A phenylalanine sits on a strand at the heart of this binding site, with acidic residues nearby and tryptophans on helices farther along. It belongs to the HicB-like antitoxin domain protein of Synergistes jonesii, the target of a 63-residue helical minibinder. All structures and binding changes here came from computation, not from experiment.

Target sequence: MNKKDMYAFPAVLTIDHEDNDAVLVSFPDLDNCFADGNDFADALEEAREALGNVLYWMEKDGQPIPEPSDIRTIEVHNDSIKTLVAVDMIEFRRAWDTRSVNRTVTLPAWLDEMAKKEQVNFSQALQQALKNKLGIDQSHTPQMV

Starting binder: MSIEERMKLYAVPHELDREMRELFRLGVFLFQLENGRLPTEEEADEIFEDALVAAGELARRRQ

This is the structural model for those sequences.
């Protein structure tokens, strides 16, 4: 295929000891690509999803995808490690091209637990913030999604 | 601009770090779905500011 189908980018994973050893992920080559997880396995899965999504939209928008940095040249500090995250873009293009608005989003565990325990209408709160950002007329009921 | 640079620029409290990352990713994702393109830096700033307001409100409920 003329389009590049496989990518691997270096990622920096940082343990946040002040937040129950949550793992934060950033990509030195991609400012707009980041993730987090409850542990390394969770963070790596979220990182793969984030990377695939960012690359998909860069392709769609016609933005050049940078060459991945050589992981050996990336400096890490403190409680950080570096690894390669790989994505198969054939898989992501197929999923996105056929998706009908069933985007699964990941919530922090504390937020999900709090919403469940308090029986907070999380959808309403999120919907209000999104409507303000999108500039959408807010005449419809809060229960419509 | 990287997520770390935005956190510093807006002086986001550390206890909101993960929440901000997740809300900002969600906001960008929804923008892309609605508009079929990546946000500009100015649009990303607006998305981040909206996420920060939402994060602050939800954090107060946790306390």
């Amino acid at each position: 295929m003329n389009k590049k189908d496989m990518y691997a980018f270096p990622a920096v994973l940082t343990i946040d000891h002040e937040d129950n050893d949550a793992v934060l992920v950033s990509f030195p080559d991609l400012d707009n690509c980041f993730a987090d997880g409850n542990d390394f396995a969770d963070a790596l899965e979220e990182a793969r999803e984030a990377l695939g999504n960012v690359l998909y939209w860069m392709e769609k928008d016609g933005q050049p995808i940078p060459e991945p940095s050589d992981i050996r040249t990336i400096e890490v500090h403190n409680d950080s490690i570096k690894t390669l995250v790989a994505v198969d873009m054939i898989e992501f293009r197929r999923a996105w091209d056929t998706r009908s608005v069933n985007r699964t989003v990941t919530l922090p565990a504390w937020l999900d637990e709090m919403a469940k325990k308090e029986q907070v209408n999380f959808s309403q709160a999120l919907q209000q913030a999104l409507k303000n950002k999108l500039g959408i007329d807010q005449s419809h009921t809060p229960q419509m999604v | 601009m990287s997520i770390e640079e935005r956190m510093k620029l807006y002086a986001v409290p550390h206890e909101l770090d993960r929440e901000m990352r997740e809300l900002f990713r969600l906001g960008v994702f929804l923008f892309q779905l609605e508009n079929g393109r990546l946000p500009t830096e100015e649009e990303a700033d607006e998305i981040f500011e909206d996420a920060l307001v939402a994060a602050g409100e939800l954090a107060r409920r946790r306390q």

The binder's second helix made most of the contacts, running past the target's Leu24, Phe34 and Asp36 toward Trp57 and Trp96. Each mutant was built on the current lead, initially the starting binder, and compared with it.

## Mutant 1: H14Y, E22L, R25V

The binder's His14 hydrogen-bonded to target Asp16, Glu22 lay against the like-charged Asp36, and Arg25 touched Phe34 and formed a salt bridge with Glu46. Replacing all three ranked lower. No reliable pose emerged, so the loss could not be traced to one mutation.

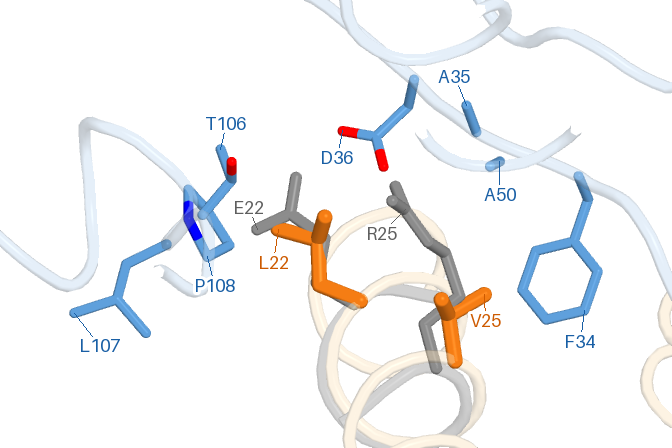
R25V and E22L overlaid on the earlier pose near target Phe34 and Asp36, with old side chains gray, new ones orange and target residues blue. Each close-up shows one of several predicted models, with close polar atoms joined by dashes; the text goes by what most predictions agree on, which may be fewer bonds.

## Mutant 2: L30Y

The binder's Leu30 rested against target Leu130. With tyrosine there, predicted binding was about the same, and the lead stayed. Tyr30 found no lasting partner, but the binder shifted and its Leu33 reached target Trp96, perhaps offsetting the loss.

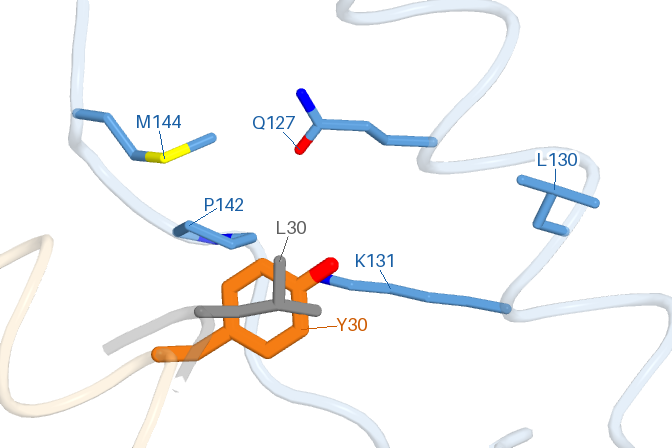
L30Y near target Leu130 and Lys131.

## Mutant 3: F24M

The binder's Phe24 lay against target Phe34. Methionine improved the modelled interface, and this became the current lead. Met24 kept the contact, while a shifted pose let binder Arg21 hydrogen-bond to the backbone of target Val25 and eased binder Asp17 away from Asp16. A flexible side chain may have let the helix settle better.

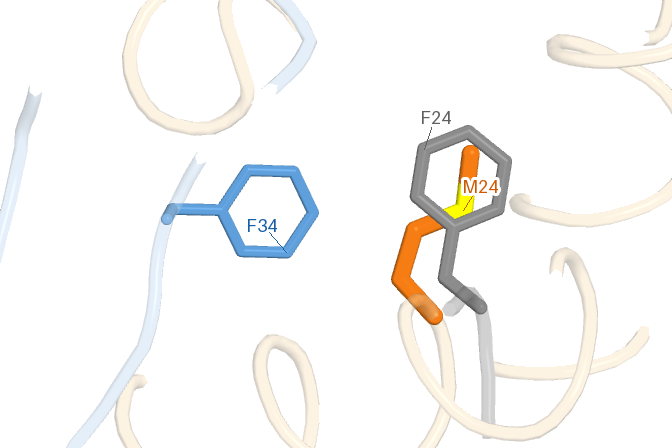
F24M beside target Phe34.

## Mutant 4: R21Y, L38N

Besides its backbone bond, binder Arg21 touched target Leu24 and Phe34; Leu38, in a binder loop, met Trp57, Met58 and Asp61. The double mutant ranked higher and took the lead. Tyr21 covered target Leu24, Val25 and Phe34, plausibly a good home for a ring, and Asn38 hydrogen-bonded to the backbone of target Val54. The pose moved too, bringing binder Val28 onto Phe34. Either mutation could have driven the gain.

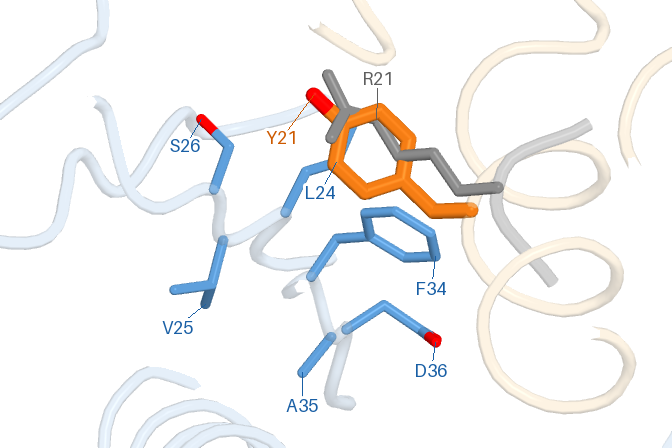
R21Y over target Leu24, Val25 and Phe34.

## Mutant 5: I3Y, Q32E

Ile3, on the binder's first helix, touched target Phe34, and Gln32 leaned on Trp57. Predicted binding became much weaker, with no dependable pose. Extra bulk near Phe34 or a negative charge against tryptophan might have been responsible.

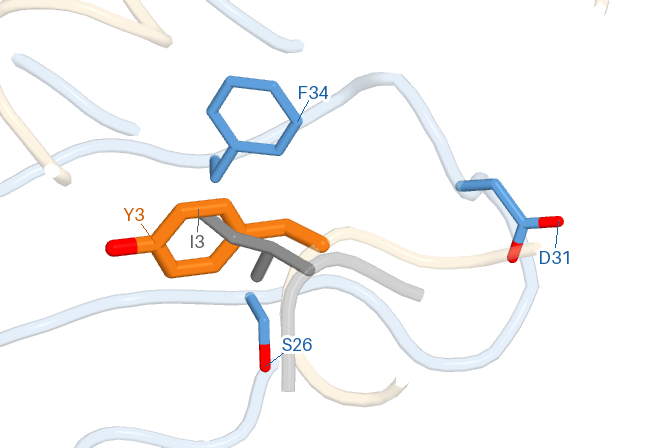
I3Y overlaid on the earlier pose near target Asp31 and Phe34.

## Mutant 6: E4A, R37P

The binder's Glu4 hydrogen-bonded to target Ser26, while Arg37 only grazed Trp57. The modelled interface deteriorated sharply, and the binder could not be placed with confidence. Alanine cannot make that side-chain bond, and proline may have strained the loop.

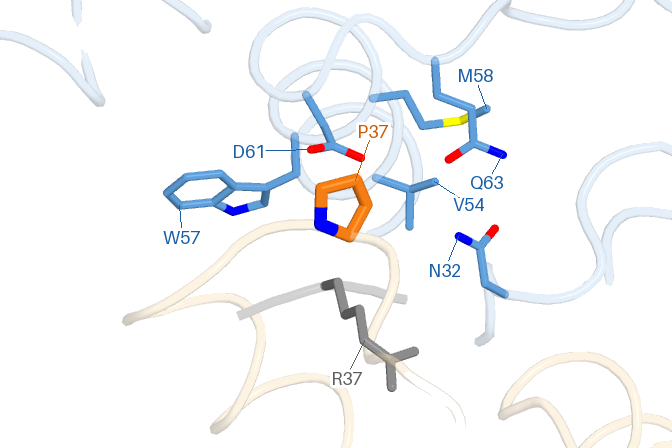
R37P near target Trp57 and Asp61.

## Mutant 7: Y21H, N38Q

Binder Tyr21 covered the target's strands, and binder Asn38 bonded to the Val54 backbone. This mutant ranked far lower and lacked a trustworthy pose. Both swaps look mild, but a smaller, more polar ring or a longer amide could have spoiled a close fit.

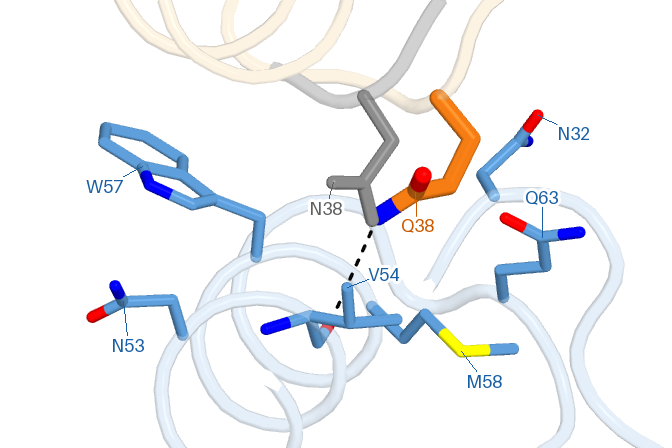
N38Q near target Asn32 and Val54.

## Mutant 8: L33F, P39G

The binder's Leu33 touched target Trp96, and the backbone of Pro39 hydrogen-bonded to Asn32. Predicted binding weakened. Phe33 reached both Trp96 and Leu130, but Gly39 lost its hold, and in the shifted pose binder Val28 left Phe34. Glycine may have made the loop too loose.

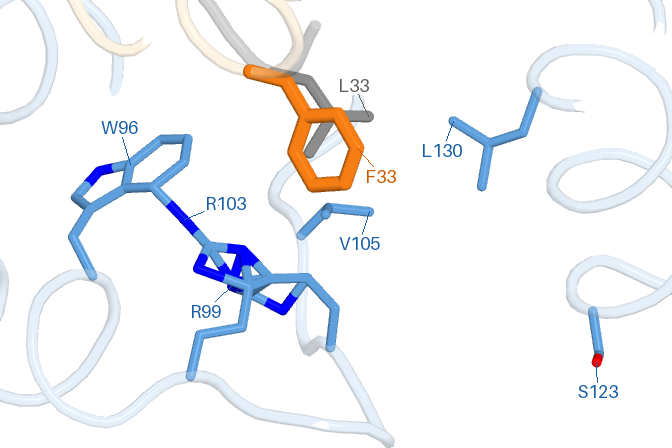
L33F near target Trp96 and Leu130.

## Mutant 9: E22K, F29H, L33M

Binder Glu22 still faced the negative Asp36, while Phe29 and Leu33 both contacted target Trp96. The modelled interface improved, and all three mutations were carried forward. Lys22 formed a salt bridge with Asp36, and His29 and Met33 stayed on Trp96. Turning repulsion into attraction is the likeliest explanation, although that mutation was never tested alone.

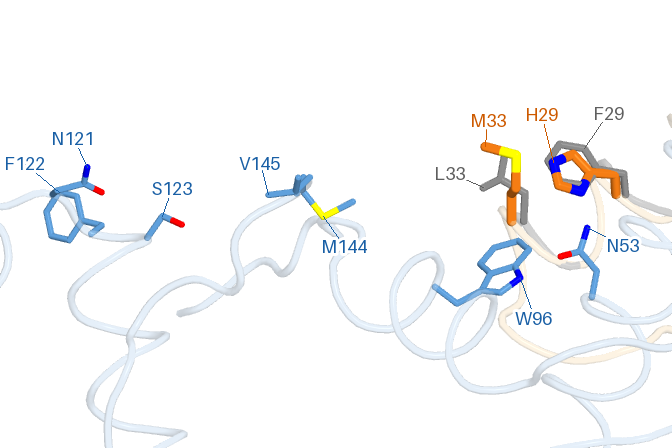
F29H and L33M beside target Trp96.

## Mutant 10: R25P

The binder's Arg25 lay along target Phe34 and Ala50 and held Glu46 by a salt bridge and a backbone hydrogen bond. Proline ranked far lower, with no credible pose. It lacks the amide hydrogen a helix needs and probably distorted this one.

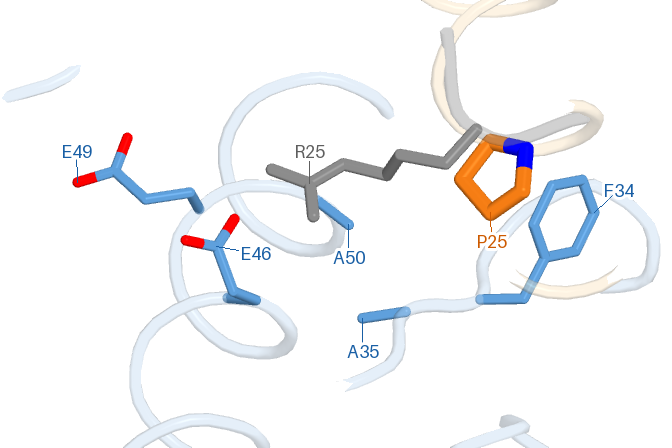
R25P overlaid on the earlier pose near target Phe34 and Glu46.

## Mutant 11: R25M

Methionine next replaced the same arginine, the partner of target Glu46. Predicted binding was much weaker. Met25 touched target Phe34, Ala35 and Glu46 but made no polar bonds and missed Ala50. A nonpolar chain may be a poor neighbor for that carboxylate.

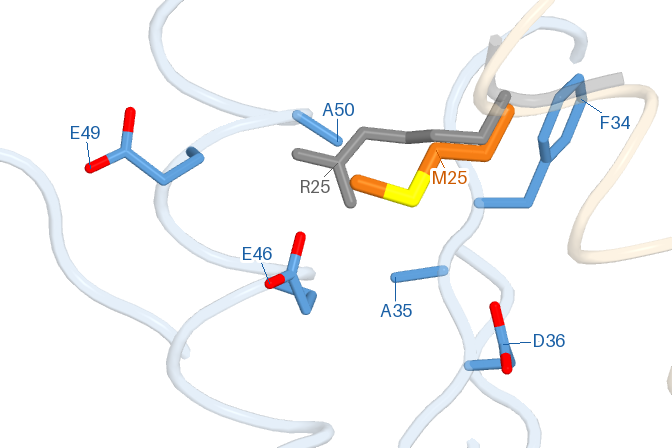
R25M among target Phe34, Ala35 and Glu46.

## Mutant 12: R25L, R37L

Leucines replaced binder Arg25, with its hold on target Glu46, and Arg37, at the fringe of Trp57. The modelled interface deteriorated badly, leaving no reliable pose. That fits the methionine result, though the loop mutation may have contributed.

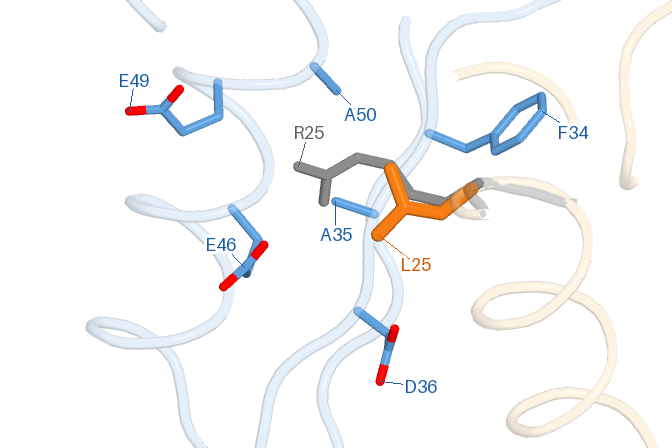
R25L overlaid on the earlier pose near target Phe34 and Glu46.

## Mutant 13: K22R, M24I

Binder Lys22 paired with target Asp36, and Met24 touched Phe34. The mutant ranked far lower. Arg22 kept the salt bridge but no longer lay against Asp36; Ile24 still met Phe34, but binder Val28 slipped off it. These modest changes do not fully explain so large a drop.

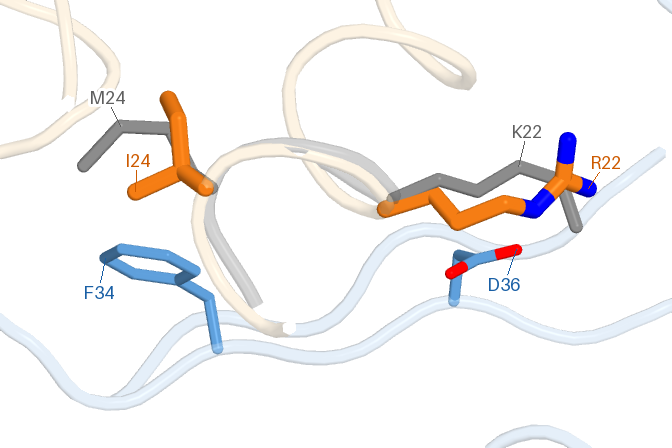
K22R and M24I near target Asp36 and Phe34.

## Mutant 14: M24I, V28M

The binder's Met24 and Val28 both rested on target Phe34. Changing them weakened predicted binding. Ile24 stayed in touch, Met28 found no stable contact, and binder Lys22 lost its salt bridge to Asp36. Both mutants carrying Ile24 fell behind, hinting that a branched side chain fits poorly there.

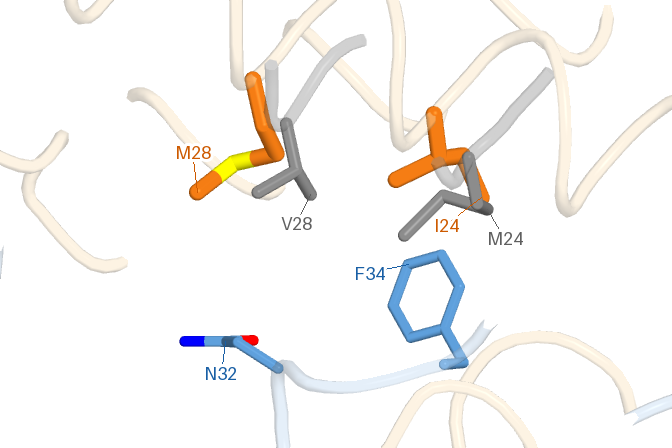
M24I and V28M near target Asn32 and Phe34.

## Mutant 15: N38Y

Binder Asn38 hydrogen-bonded to the backbone of target Val54. Tyrosine ranked lower, despite bonding to the backbones of target Asp31 and Asn32 and reaching Met58 and Gln63. Binder Tyr21 and Val28 both left Phe34, so the bulky ring may have gained its contacts at the center's expense.

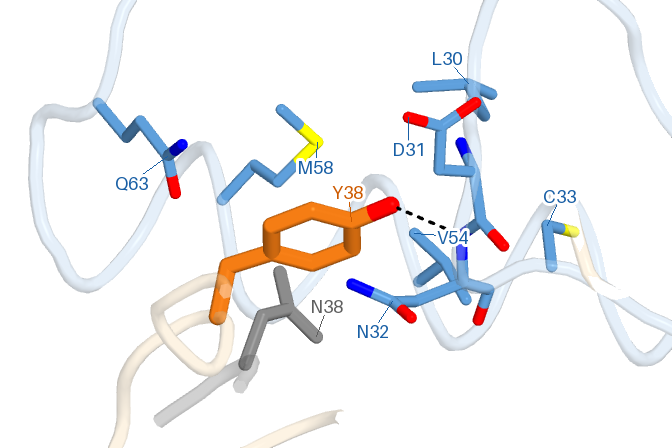
N38Y among target Asp31, Asn32, Val54 and Met58.

## Mutant 16: Y21V, G36A, P39I

The binder's Tyr21 touched target Leu24 and Phe34, while Gly36 and Pro39 merely brushed Trp57 and Asn32. The modelled interface deteriorated severely. Ala36 settled against Trp57, but Val21 fell short of Phe34 and binder Asn38 lost its bond to Val54. Both the missing ring and an altered loop could have mattered.

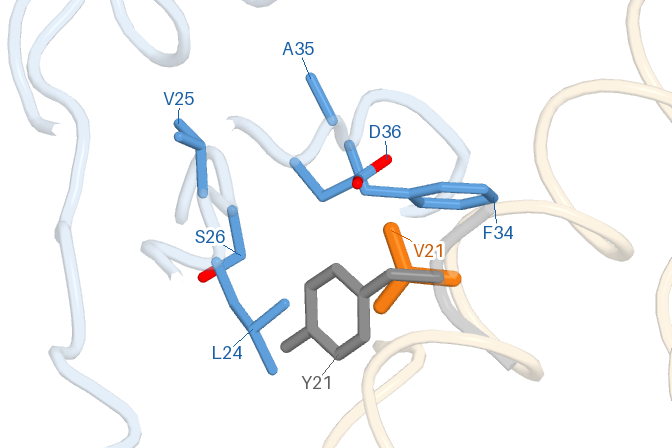
Y21V near target Leu24, Phe34 and Ala35.

## Mutant 17: R25H, V53A

Binder Arg25 still bridged to target Glu46, whereas Val53, on the binder's third helix, had no regular target contact. Predicted binding was stronger, making this the current lead. His25 lay on target Phe34 and Ala50 without the salt bridge, and binder Pro39 regained its backbone bond to Asn32. A compact polar ring may suit this spot as the nonpolar replacements did not, though V53A could have helped indirectly.

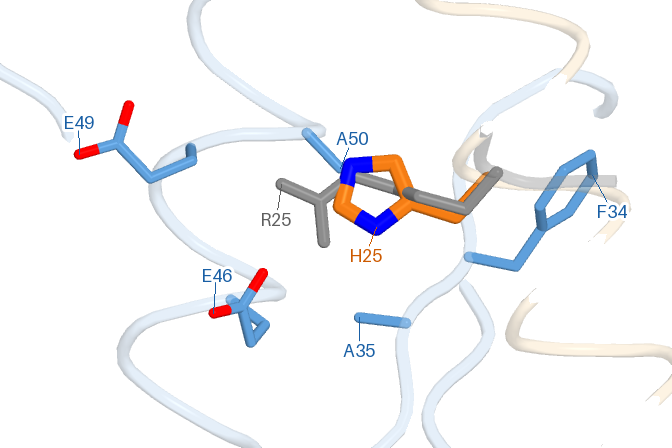
R25H near target Phe34, Glu46 and Ala50.

## Mutant 18: I3Y, H14K, N38Y

The binder's Ile3 touched target Phe34, His14 skimmed Asp16 and Glu18, and Asn38 bonded to Val54. This combination ranked far lower. Tyr3 stayed on Phe34, Lys14 found no partner, and Tyr38 touched Val54 and Met58 without the hydrogen bond. New salt bridges elsewhere did not compensate, perhaps because binder Met1 and Glu4 also lost their hydrogen bonds.

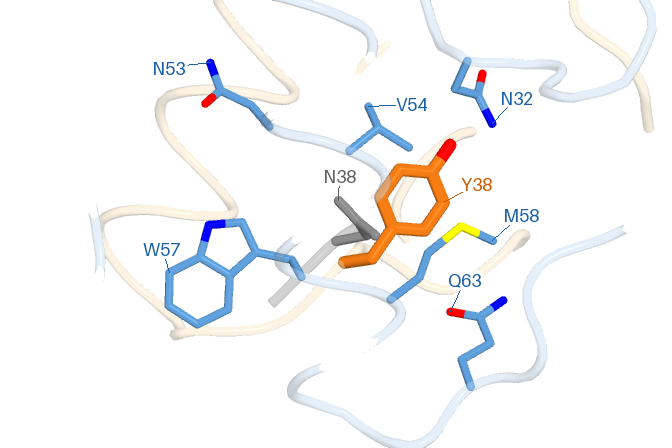
N38Y near target Val54 and Met58.

## Mutant 19: D17K, Q32M

Binder Asp17 sat near the like-charged Asp16, and Gln32 touched target Trp57 and Trp96. Predicted binding fell steeply. Lys17 met target Leu24 without forming a salt bridge, and Met32 traded Trp96 for Asn53 and Val54. Binder His25 also left Phe34, which may have outweighed the relief from repulsion.

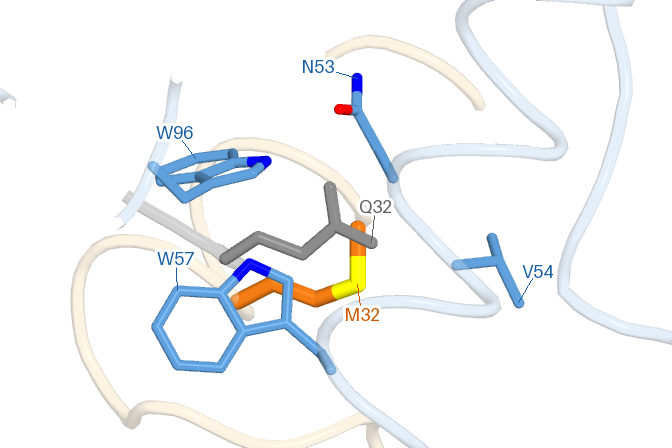
Q32M among target Asn53, Val54, Trp57 and Trp96.

## What the target wants

Mutant 17 was the best design overall. It carried R21Y, E22K, F24M, R25H, F29H, L33M, L38N and V53A, and ranked far above the start, with a confidently predicted interface.

Final binder: MSIEERMKLYAVPHELDREMYKLMHLGVHLFQMENGRNPTEEEADEIFEDALAAAGELARRRQ

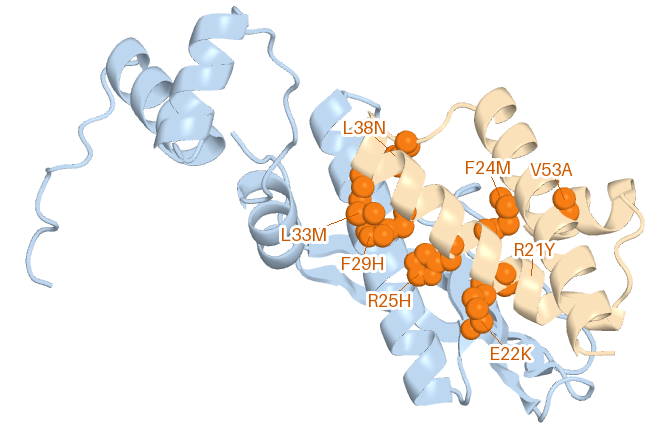
The final complex, with the target pale blue, the binder pale orange and the mutated side chains as orange spheres.

The predictions favor surrounding target Phe34 with binder Ile3, a large aromatic at 21, flexible methionine at 24, histidine at 25 and small Val28. They favor positive charge facing target Asp36, supplied by Arg18 and Lys22. Farther along, binder His29, Gln32 and Met33 cover Trp96, with Gln32 also on Trp57, while a short amide at 38 and Pro39 secure the loop against target Val54 and Asn32. Many of these residues arrived together or were never varied alone, so their individual worth is uncertain.

The models argue against proline or aliphatic side chains at binder position 25 and tyrosine at 38, and more tentatively against isoleucine at 24 or anything smaller than tyrosine at 21. Above all, they disfavor adding peripheral contacts at the cost of the packing around target Phe34.